Reading a nanobody interface on the tryptophan synthase alpha chain

A helical protein surface poses an awkward chemical problem. Most of its backbone groups already bond to each other, so a binder meets mainly side chains, and at this site they mix small and nonpolar groups with acids and bases. Covering the nonpolar parts releases water, which is favorable, but covering a charge is costly unless the binder supplies a partner for it.

The target is the bacterial tryptophan synthase alpha chain: MSESVGSKAISDAIRGSSGPAICAYVPAGYPTLESFSDVLTAVARSATVVEIGVPFTDPMAAGLTIQRASHVALGHGVTLEWIFELLADQQQGLGAPHLLMGYYNPFLAFGLGRLASAMIDTRTSGLIVPDLPLEEDAPVSEVLESAGLALVKLVTPTTSPDRLARIAATSRGFVYAVTRTAVTGGEAELGVEEFAYLDRVRSAASLPVMAGFGVRSRYQVEALSAHVDGVIVGSALIDAIDRGEDPGAFLDGLRVVEVQT

The starting binder is a nanobody (VHH) of 114 residues: QVQLVESGGGLVQAGGSLRLSCAASGSNISDYITGWYRQAPGKQRELVAAIYLFRGIKYADSVKGRFTLSRDNAKNTVYLQMNSLKPEDTAVYYCNVNSYVNYWGQGTQVTVSS

Backbone model:
Amino acid sequence: MSESVGSKAISDAIRGSSGPAICAYVPAGYPTLESFSDVLTAVARSATVVEIGVPFTDPMAAGLTIQRASHVALGHGVTLEWIFELLADQQQGLGAPHLLMGYYNPFLAFGLGRLASAMIDTRTSGLIVPDLPLEEDAPVSEVLESAGLALVKLVTPTTSPDRLARIAATSRGFVYAVTRTAVTGGEAELGVEEFAYLDRVRSAASLPVMAGFGVRSRYQVEALSAHVDGVIVGSALIDAIDRGEDPGAFLDGLRVVEVQT
Amino acid sequence: QVQLVESGGGLVQAGGSLRLSCAASGSNISDYITGWYRQAPGKQRELVAAIYLFRGIKYADSVKGRFTLSRDNAKNTVYLQMNSLKPEDTAVYYCNVNSYVNYWGQGTQVTVSS
Repeated sequence: MSESVGSKAISDAIRGSSGPAICAYVPAGYPTLESFSDVLTAVARSATVVEIGVPFTDPMAAGLTIQRASHVALGHGVTLEWIFELLADQQQGLGAPHLLMGYYNPFLAFGLGRLASAMIDTRTSGLIVPDLPLEEDAPVSEVLESAGLALVKLVTPTTSPDRLARIAATSRGFVYAVTRTAVTGGEAELGVEEFAYLDRVRSAASLPVMAGFGVRSRYQVEALSAHVDGVIVGSALIDAIDRGEDPGAFLDGLRVVEVQT
Repeated sequence: QVQLVESGGGLVQAGGSLRLSCAASGSNISDYITGWYRQAPGKQRELVAAIYLFRGIKYADSVKGRFTLSRDNAKNTVYLQMNSLKPEDTAVYYCNVNSYVNYWGQGTQVTVSS
């Protein structure tokens, strides 16, 4: 545990999961500054990997629930400094590897060298930067690679086969497979085309593949488990927090025990 | 590009003291993990002390209570006060500033005679 850091810590945690891995997304400072540390601790106890959202003013890629929660957190004054200070207060770490998810300009403004130093300092294993295209990611990928940290890269259903191969070869930690049905709201049904897309991603990747589908139920996790190594849970977890549910208990309820015959 | 200039090394009797300095230019050291490593002949380079961005100052167990790391942000300089020196502390001491490329000073020799 103490020797597993950076990109290896993420992939080892996913591969070591006894069933489909659960990556839990929480916006930093949500629902309040005062309660976030407790939320984070509860999530980290139950999740395979924790994705901490850096609040943003331009919610281009997120669904409405995540956009609203990010806007609330931004209104509290959450900054990268605040996030790193909070993570530094976790003396023994979170117990699960964690990443930051955020947009490129705030990371650039923080300073990429300073960012790598802060990530090492706080045991932050990687970044997800949805607005950073493959062709422009070298400044970030070089900094993180030299520090042993992950830049997790994303694919979509419209990603060409050549681009998929390049992303799969250069991602670290896992490959983030985004689906279109993740933004429709409610409990979406998975179709043959979504499964075929995920199968193509998994065939191209040697790393674990995590589906960014709007997962809300154990049934959906089970359906995905034949096609991916785990799932990323965001809006459903935020909704559970809003209802006053224990976020750890919500995540435990999504767990599927894999039976090997 | 970060430049690190070390000074303060030398020969000292066991039980004595030295103060190492590392003056930095090209970046603000308070934005980075900054500290000292040492390497004795035939041994691997080891951490002595570091100032972290958010987790304070950490010392190697072998130097706790004897060495004190400090920083003067106005002078962009980090210091290592070494008291109660032992022959085992003999090594080349390197200043380090951590970024996406680790920057090292040239090293300064500390020799502790018995």

Residues are numbered sequentially along each chain, not by an antibody scheme. All structures and outcomes here are computed predictions about the interface, and none is measured. Each design is compared with the reference, the best design so far, which is initially the starting nanobody. Edits are always to the binder, and the loops CDR1, CDR2 and CDR3 are the binder's.

Design 1 makes the edit F54→Y in CDR2. F54 lies against the target's F84, E85, A118 and D121, and its backbone hydrogen bonds to D121. The result is a much poorer predicted binder, and the edit is dropped. No reliable pose emerges, so there are no new contacts to read. Tyrosine adds only a hydroxyl, which may be hard to accommodate with the rest of the binder as it stands.

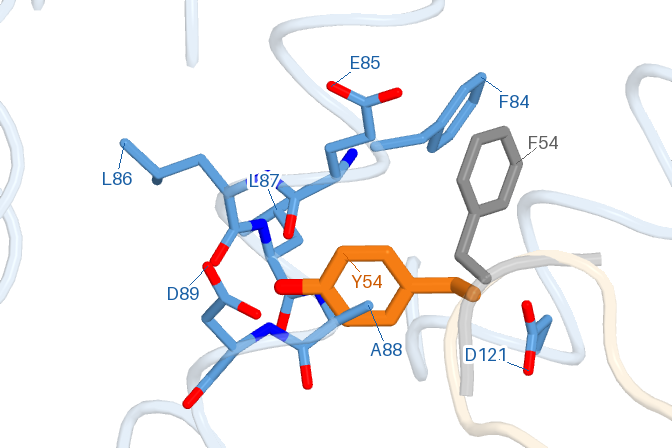
F54→Y laid onto the reference pose near target F84, E85 and D121, with the old side chain gray, the new one orange and target residues blue. Here and below, any dashes link polar atoms that lie close in one sampled model; the text counts only contacts that most of the models share.

Design 2 combines Y32→F/K58→L. In CDR1, Y32 rests on the target's G113, while K58 in CDR2 has no lasting target contact. This is a better predicted binder and becomes the reference. F32 still covers G113, and L58 stays clear of the target. The binder's Y100 gains side-on contact with target S146, while its I33 and S99 loosen from S117 and G113 respectively. A ring without a hydroxyl plausibly suits the bare surface at a glycine, but neither edit is tested alone.

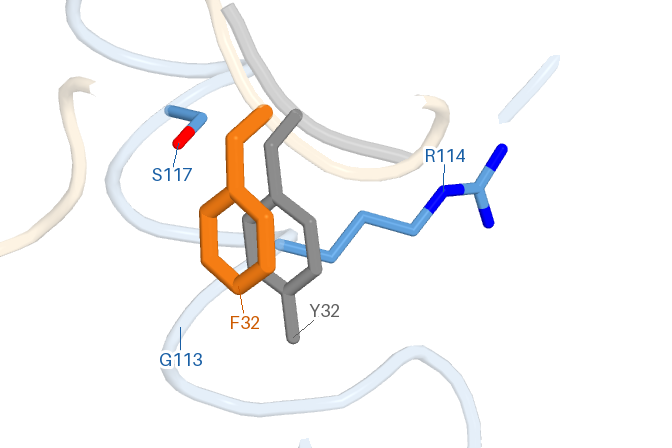
Y32→F with target G113, R114 and S117.

Design 3 removes a CDR2 side chain with Y52→G. The tyrosine leans on the target's D121. The design is a poorer predicted binder and is set aside. G52 only grazes D121, although the backbone of binder I33 gains a hydrogen bond to target S117. In this setting, the new bond apparently does not repay the loss of the ring.

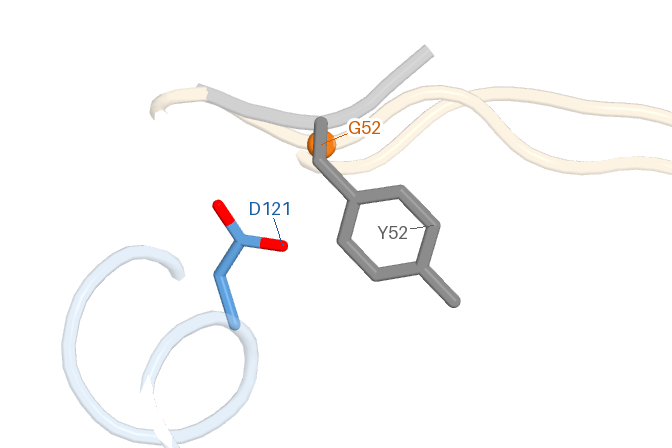
Y52→G with target D121.

Design 4 carries Y52→S/L53→V/S99→M. Y52 touches target D121. Its neighbor L53 covers S117 and A118 and bonds to D121 through its backbone, and S99 in CDR3 brushes S117 and I120. Together the edits give a far poorer predicted binder, so the reference stays. The complex cannot be placed with confidence. Shrinking adjacent CDR2 side chains may leave a gap, or methionine may crowd CDR3, and these causes cannot be separated.

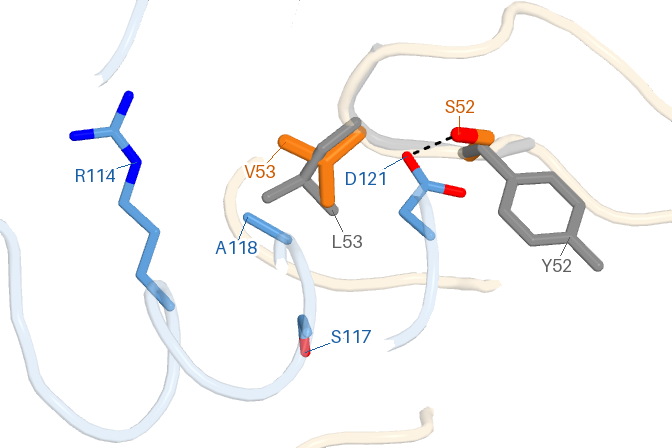
L53→V and Y52→S with target R114, S117, A118 and D121.

Design 5 has the single edit L53→D, replacing the leucine that covers target S117 and A118. It is a much poorer predicted binder and is discarded. Without a dependable pose, the reason is an inference: aspartate gives up nonpolar contact and brings a negative charge near the target's acidic D121.

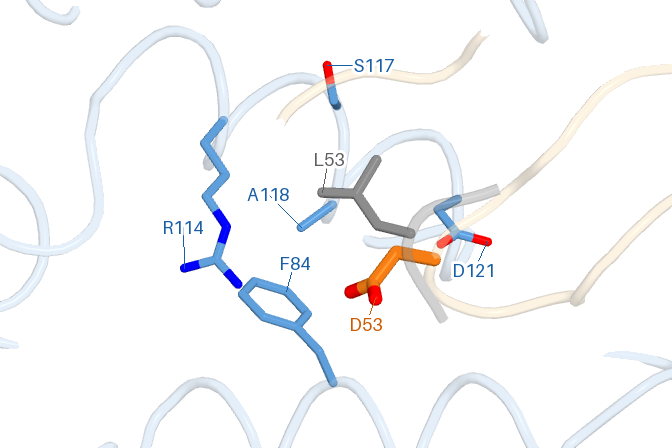
L53→D laid onto the reference pose near target S117, A118 and D121.

Design 6 tries F54→L, exchanging the ring that meets target F84, E85, A118 and D121 for a branched side chain. A far poorer predicted binder results, with no trustworthy pose, and F54 stays. Leucine is also nonpolar, so the broad, flat shape of the ring probably matters here.

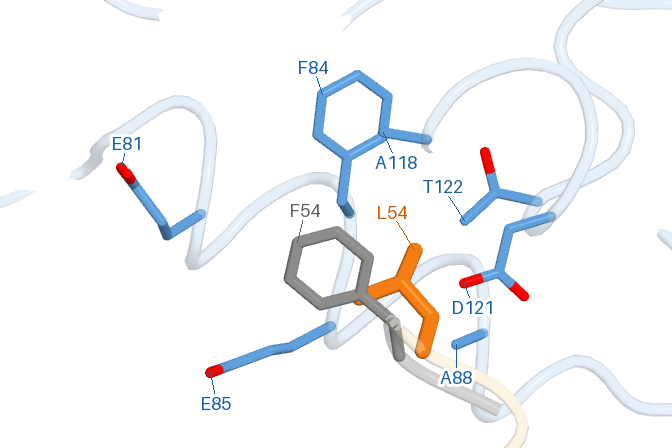
F54→L laid onto the reference pose near target F84, E85, A118 and D121.

Design 7 makes D31→N in CDR1, where the aspartate touches the target's R114 and forms a salt bridge with it. As a predicted binder it is about equal to the reference, which keeps D31. N31 holds the contact with R114 but loses the charge pairing. That bridge seems to add little, perhaps because water competes well for both charges.

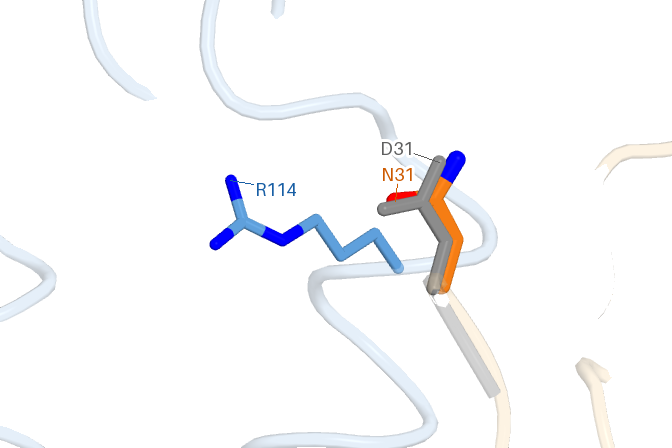
D31→N with target R114.

Design 8 joins Y52→G/F54→Y/N98→K. Y52 contacts target D121, F54 spans F84, E85, A118 and D121, and the backbone of N98 in CDR3 bonds to S117. The combination is a better predicted binder and takes over as the reference. Y54 keeps the ring's earlier contacts, reaches target E81 and T122, and hydrogen bonds to E81. K98 retains the backbone bond and adds contact with I120, while G52 scarcely reaches D121. Elsewhere, binder F32 meets S117, the I33 backbone bonds to S117, and S99 bonds to the backbone of G113.

Both Y52→G and F54→Y fared worse alone, the latter before design 2's edits were present. Glycine may let CDR2 settle so that the tyrosine hydroxyl finds E81, but K98 or the earlier edits could also contribute. An edit's value depends on its surroundings.

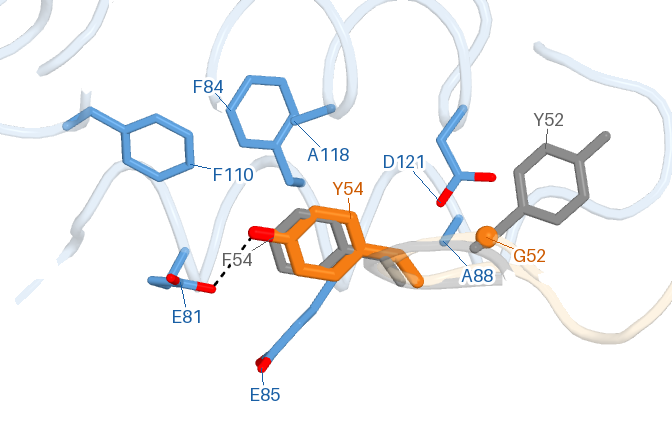
F54→Y and Y52→G with target E81, F84, E85, A118 and D121.

Design 9 alters CDR3 with S99→A/Y100→D. S99 hydrogen bonds to the backbone of target G113, and Y100 lies over G113, V143 and S146. This pair makes a far poorer predicted binder and is not kept. Its placement is uncertain. Alanine lacks serine's hydroxyl, and aspartate offers a charge where a ring covered valine, so either loss could be responsible.

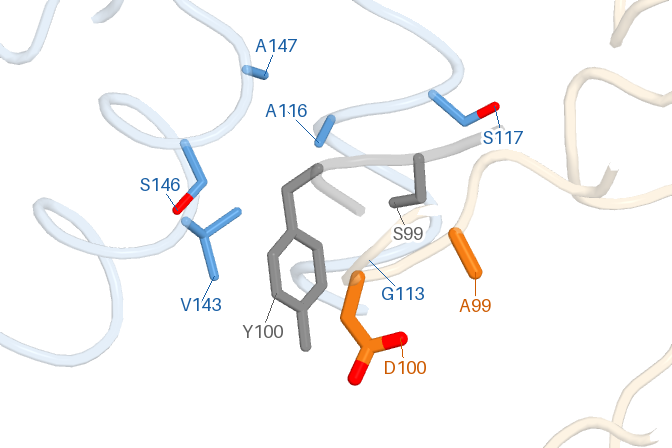
Y100→D and S99→A laid onto the reference pose near target G113, S117, V143 and S146.

Design 10 introduces D31→L/F32→L/L53→I. D31 pairs with target R114, F32 covers G113 and S117, and L53 sits on S117 and A118. The design is a much poorer predicted binder, lacks a credible pose, and is dropped. Design 7 suggests that losing the salt bridge is not enough to explain this. Altered shape is a likelier cause, since even isoleucine branches closer to the backbone than leucine does.

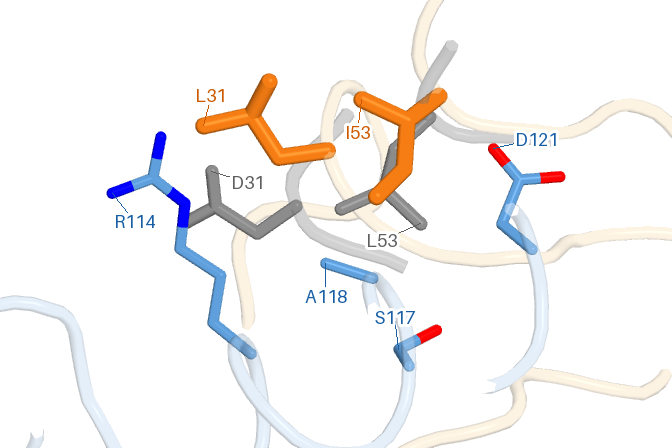
D31→L and L53→I laid onto the reference pose near target R114, S117, A118 and D121.

Design 11 enlarges side chains with L53→F/S99→L. L53 contacts target S117, A118 and D121, and S99 bonds to the G113 backbone. Here the outcome is a far poorer predicted binder, leaving the reference unchanged. No convincing complex forms in the prediction. Both replacements may be too bulky so close to the helix, and leucine also removes a hydrogen-bonding group.

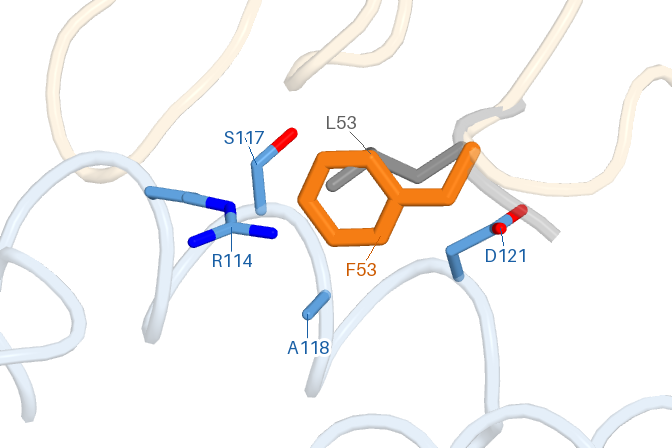
L53→F laid onto the reference pose near target R114, S117, A118 and D121.

Design 12 makes N102→D at a CDR3 position with no persistent target contact. It is a better predicted binder and becomes the reference. D102 also stays off the target, and the only other change is that binder Y100 loses contact with G113. The contacts do not explain the gain.

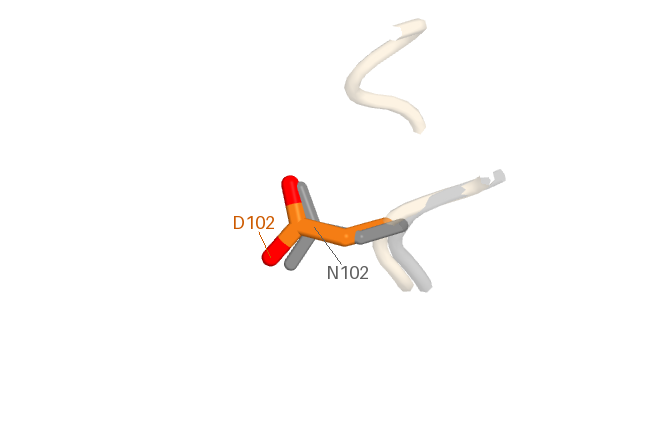
N102→D, with no target residue near enough to be drawn.

Design 13 tests R55→N in CDR2. R55 lies against target A88 and D121, hydrogen bonds with D121 through the backbone of each partner, and sits near the like-charged R123. The edit yields a much poorer predicted binder, so R55 remains. N55 keeps those bonds and adds another to D121, but no longer reaches A88. Next door, binder Y54 loses E81 and T122. Arginine's long side chain may brace the loop, which an extra local bond cannot replace.

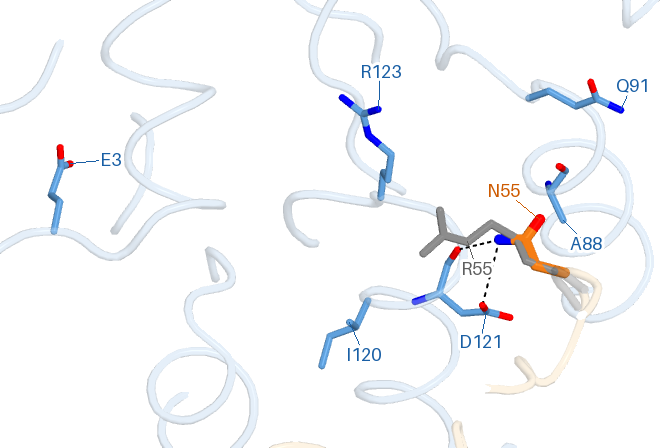
R55→N with target A88, D121 and R123.

Design 14 edits each loop with I33→V/R55→I/Y100→R. I33 touches target I120 and D121 and bonds to S117 through its backbone. R55 engages A88 and D121, and Y100 covers V143 and S146. This is a far poorer predicted binder, with no settled pose, and is set aside. Losing R55 fits the previous result, though a shorter residue 33 or a charge at 100 may also cost.

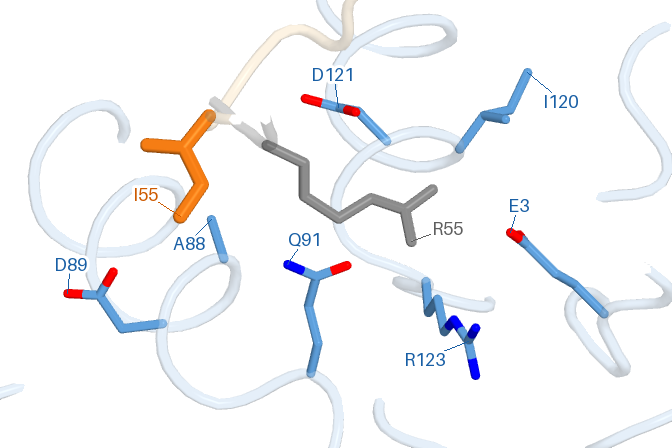
R55→I laid onto the reference pose near target A88, D121 and R123.

Design 15 pairs G52→N/R55→Y. G52 lightly touches target D121, while R55 contacts both A88 and D121. The variant is a much poorer predicted binder and is not carried forward. Its pose is unresolved. Asparagine may restrict the loop, or a rigid ring may fail to follow arginine's path.

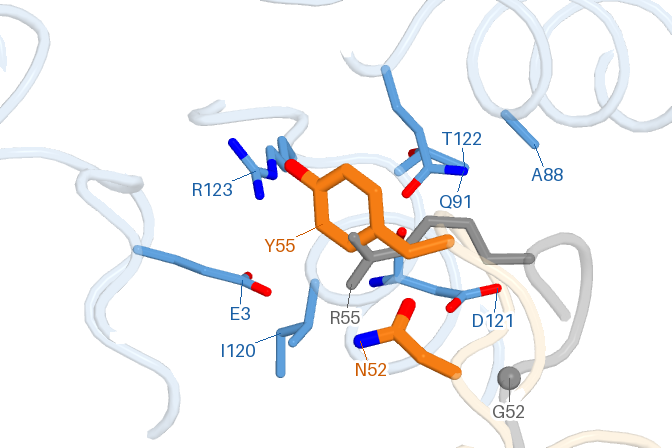
R55→Y and G52→N laid onto the reference pose near target A88, D121 and R123.

The best overall is design 12, carrying Y32→F/Y52→G/F54→Y/K58→L/N98→K/N102→D. It is a far better predicted binder than the start, and its interface is modelled with confidence.

Its sequence is: QVQLVESGGGLVQAGGSLRLSCAASGSNISDFITGWYRQAPGKQRELVAAIGLYRGILYADSVKGRFTLSRDNAKNTVYLQMNSLKPEDTAVYYCNVKSYVDYWGQGTQVTVSS

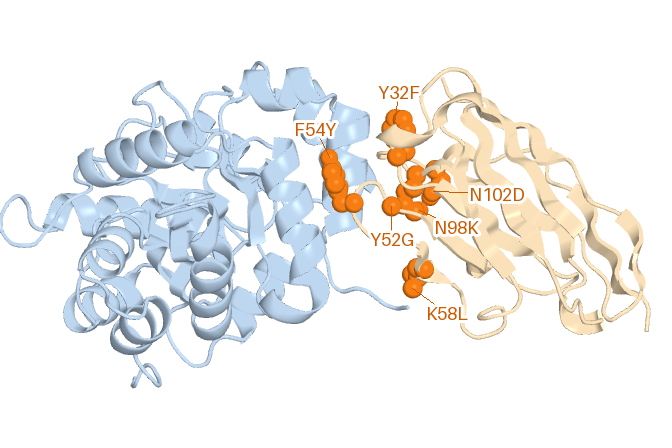
The final complex, with the target pale blue, the binder pale orange and side chains that differ from the start as orange spheres.

The predictions favor a binder that closely covers the target helix running from G113 to D121. Backbone bonds anchor it, from binder positions 33 and 98 to S117 and from 53, 54 and 55 to D121. CDR2 has the clearest side-chain preferences: leucine at 53 over S117 and A118, an aromatic ring at 54 against F84 and E85, and arginine at 55 reaching A88. Tyrosine at 54, bonding to E81, is favored only in the design that also brings G52 and K98.

With less direct evidence, the predictions favor phenylalanine at 32 over G113, isoleucine at 33 and lysine at 98 against I120, serine at 99 bonding to the G113 backbone, and tyrosine at 100 over V143 and S146. Position 31 accepts aspartate or asparagine beside R114, and aspartate at 102 is favored without touching the target. The changes to avoid are an acid at 53, loss of the ring at 54, replacement of R55, and either tested edit at 52 or 54 made in isolation.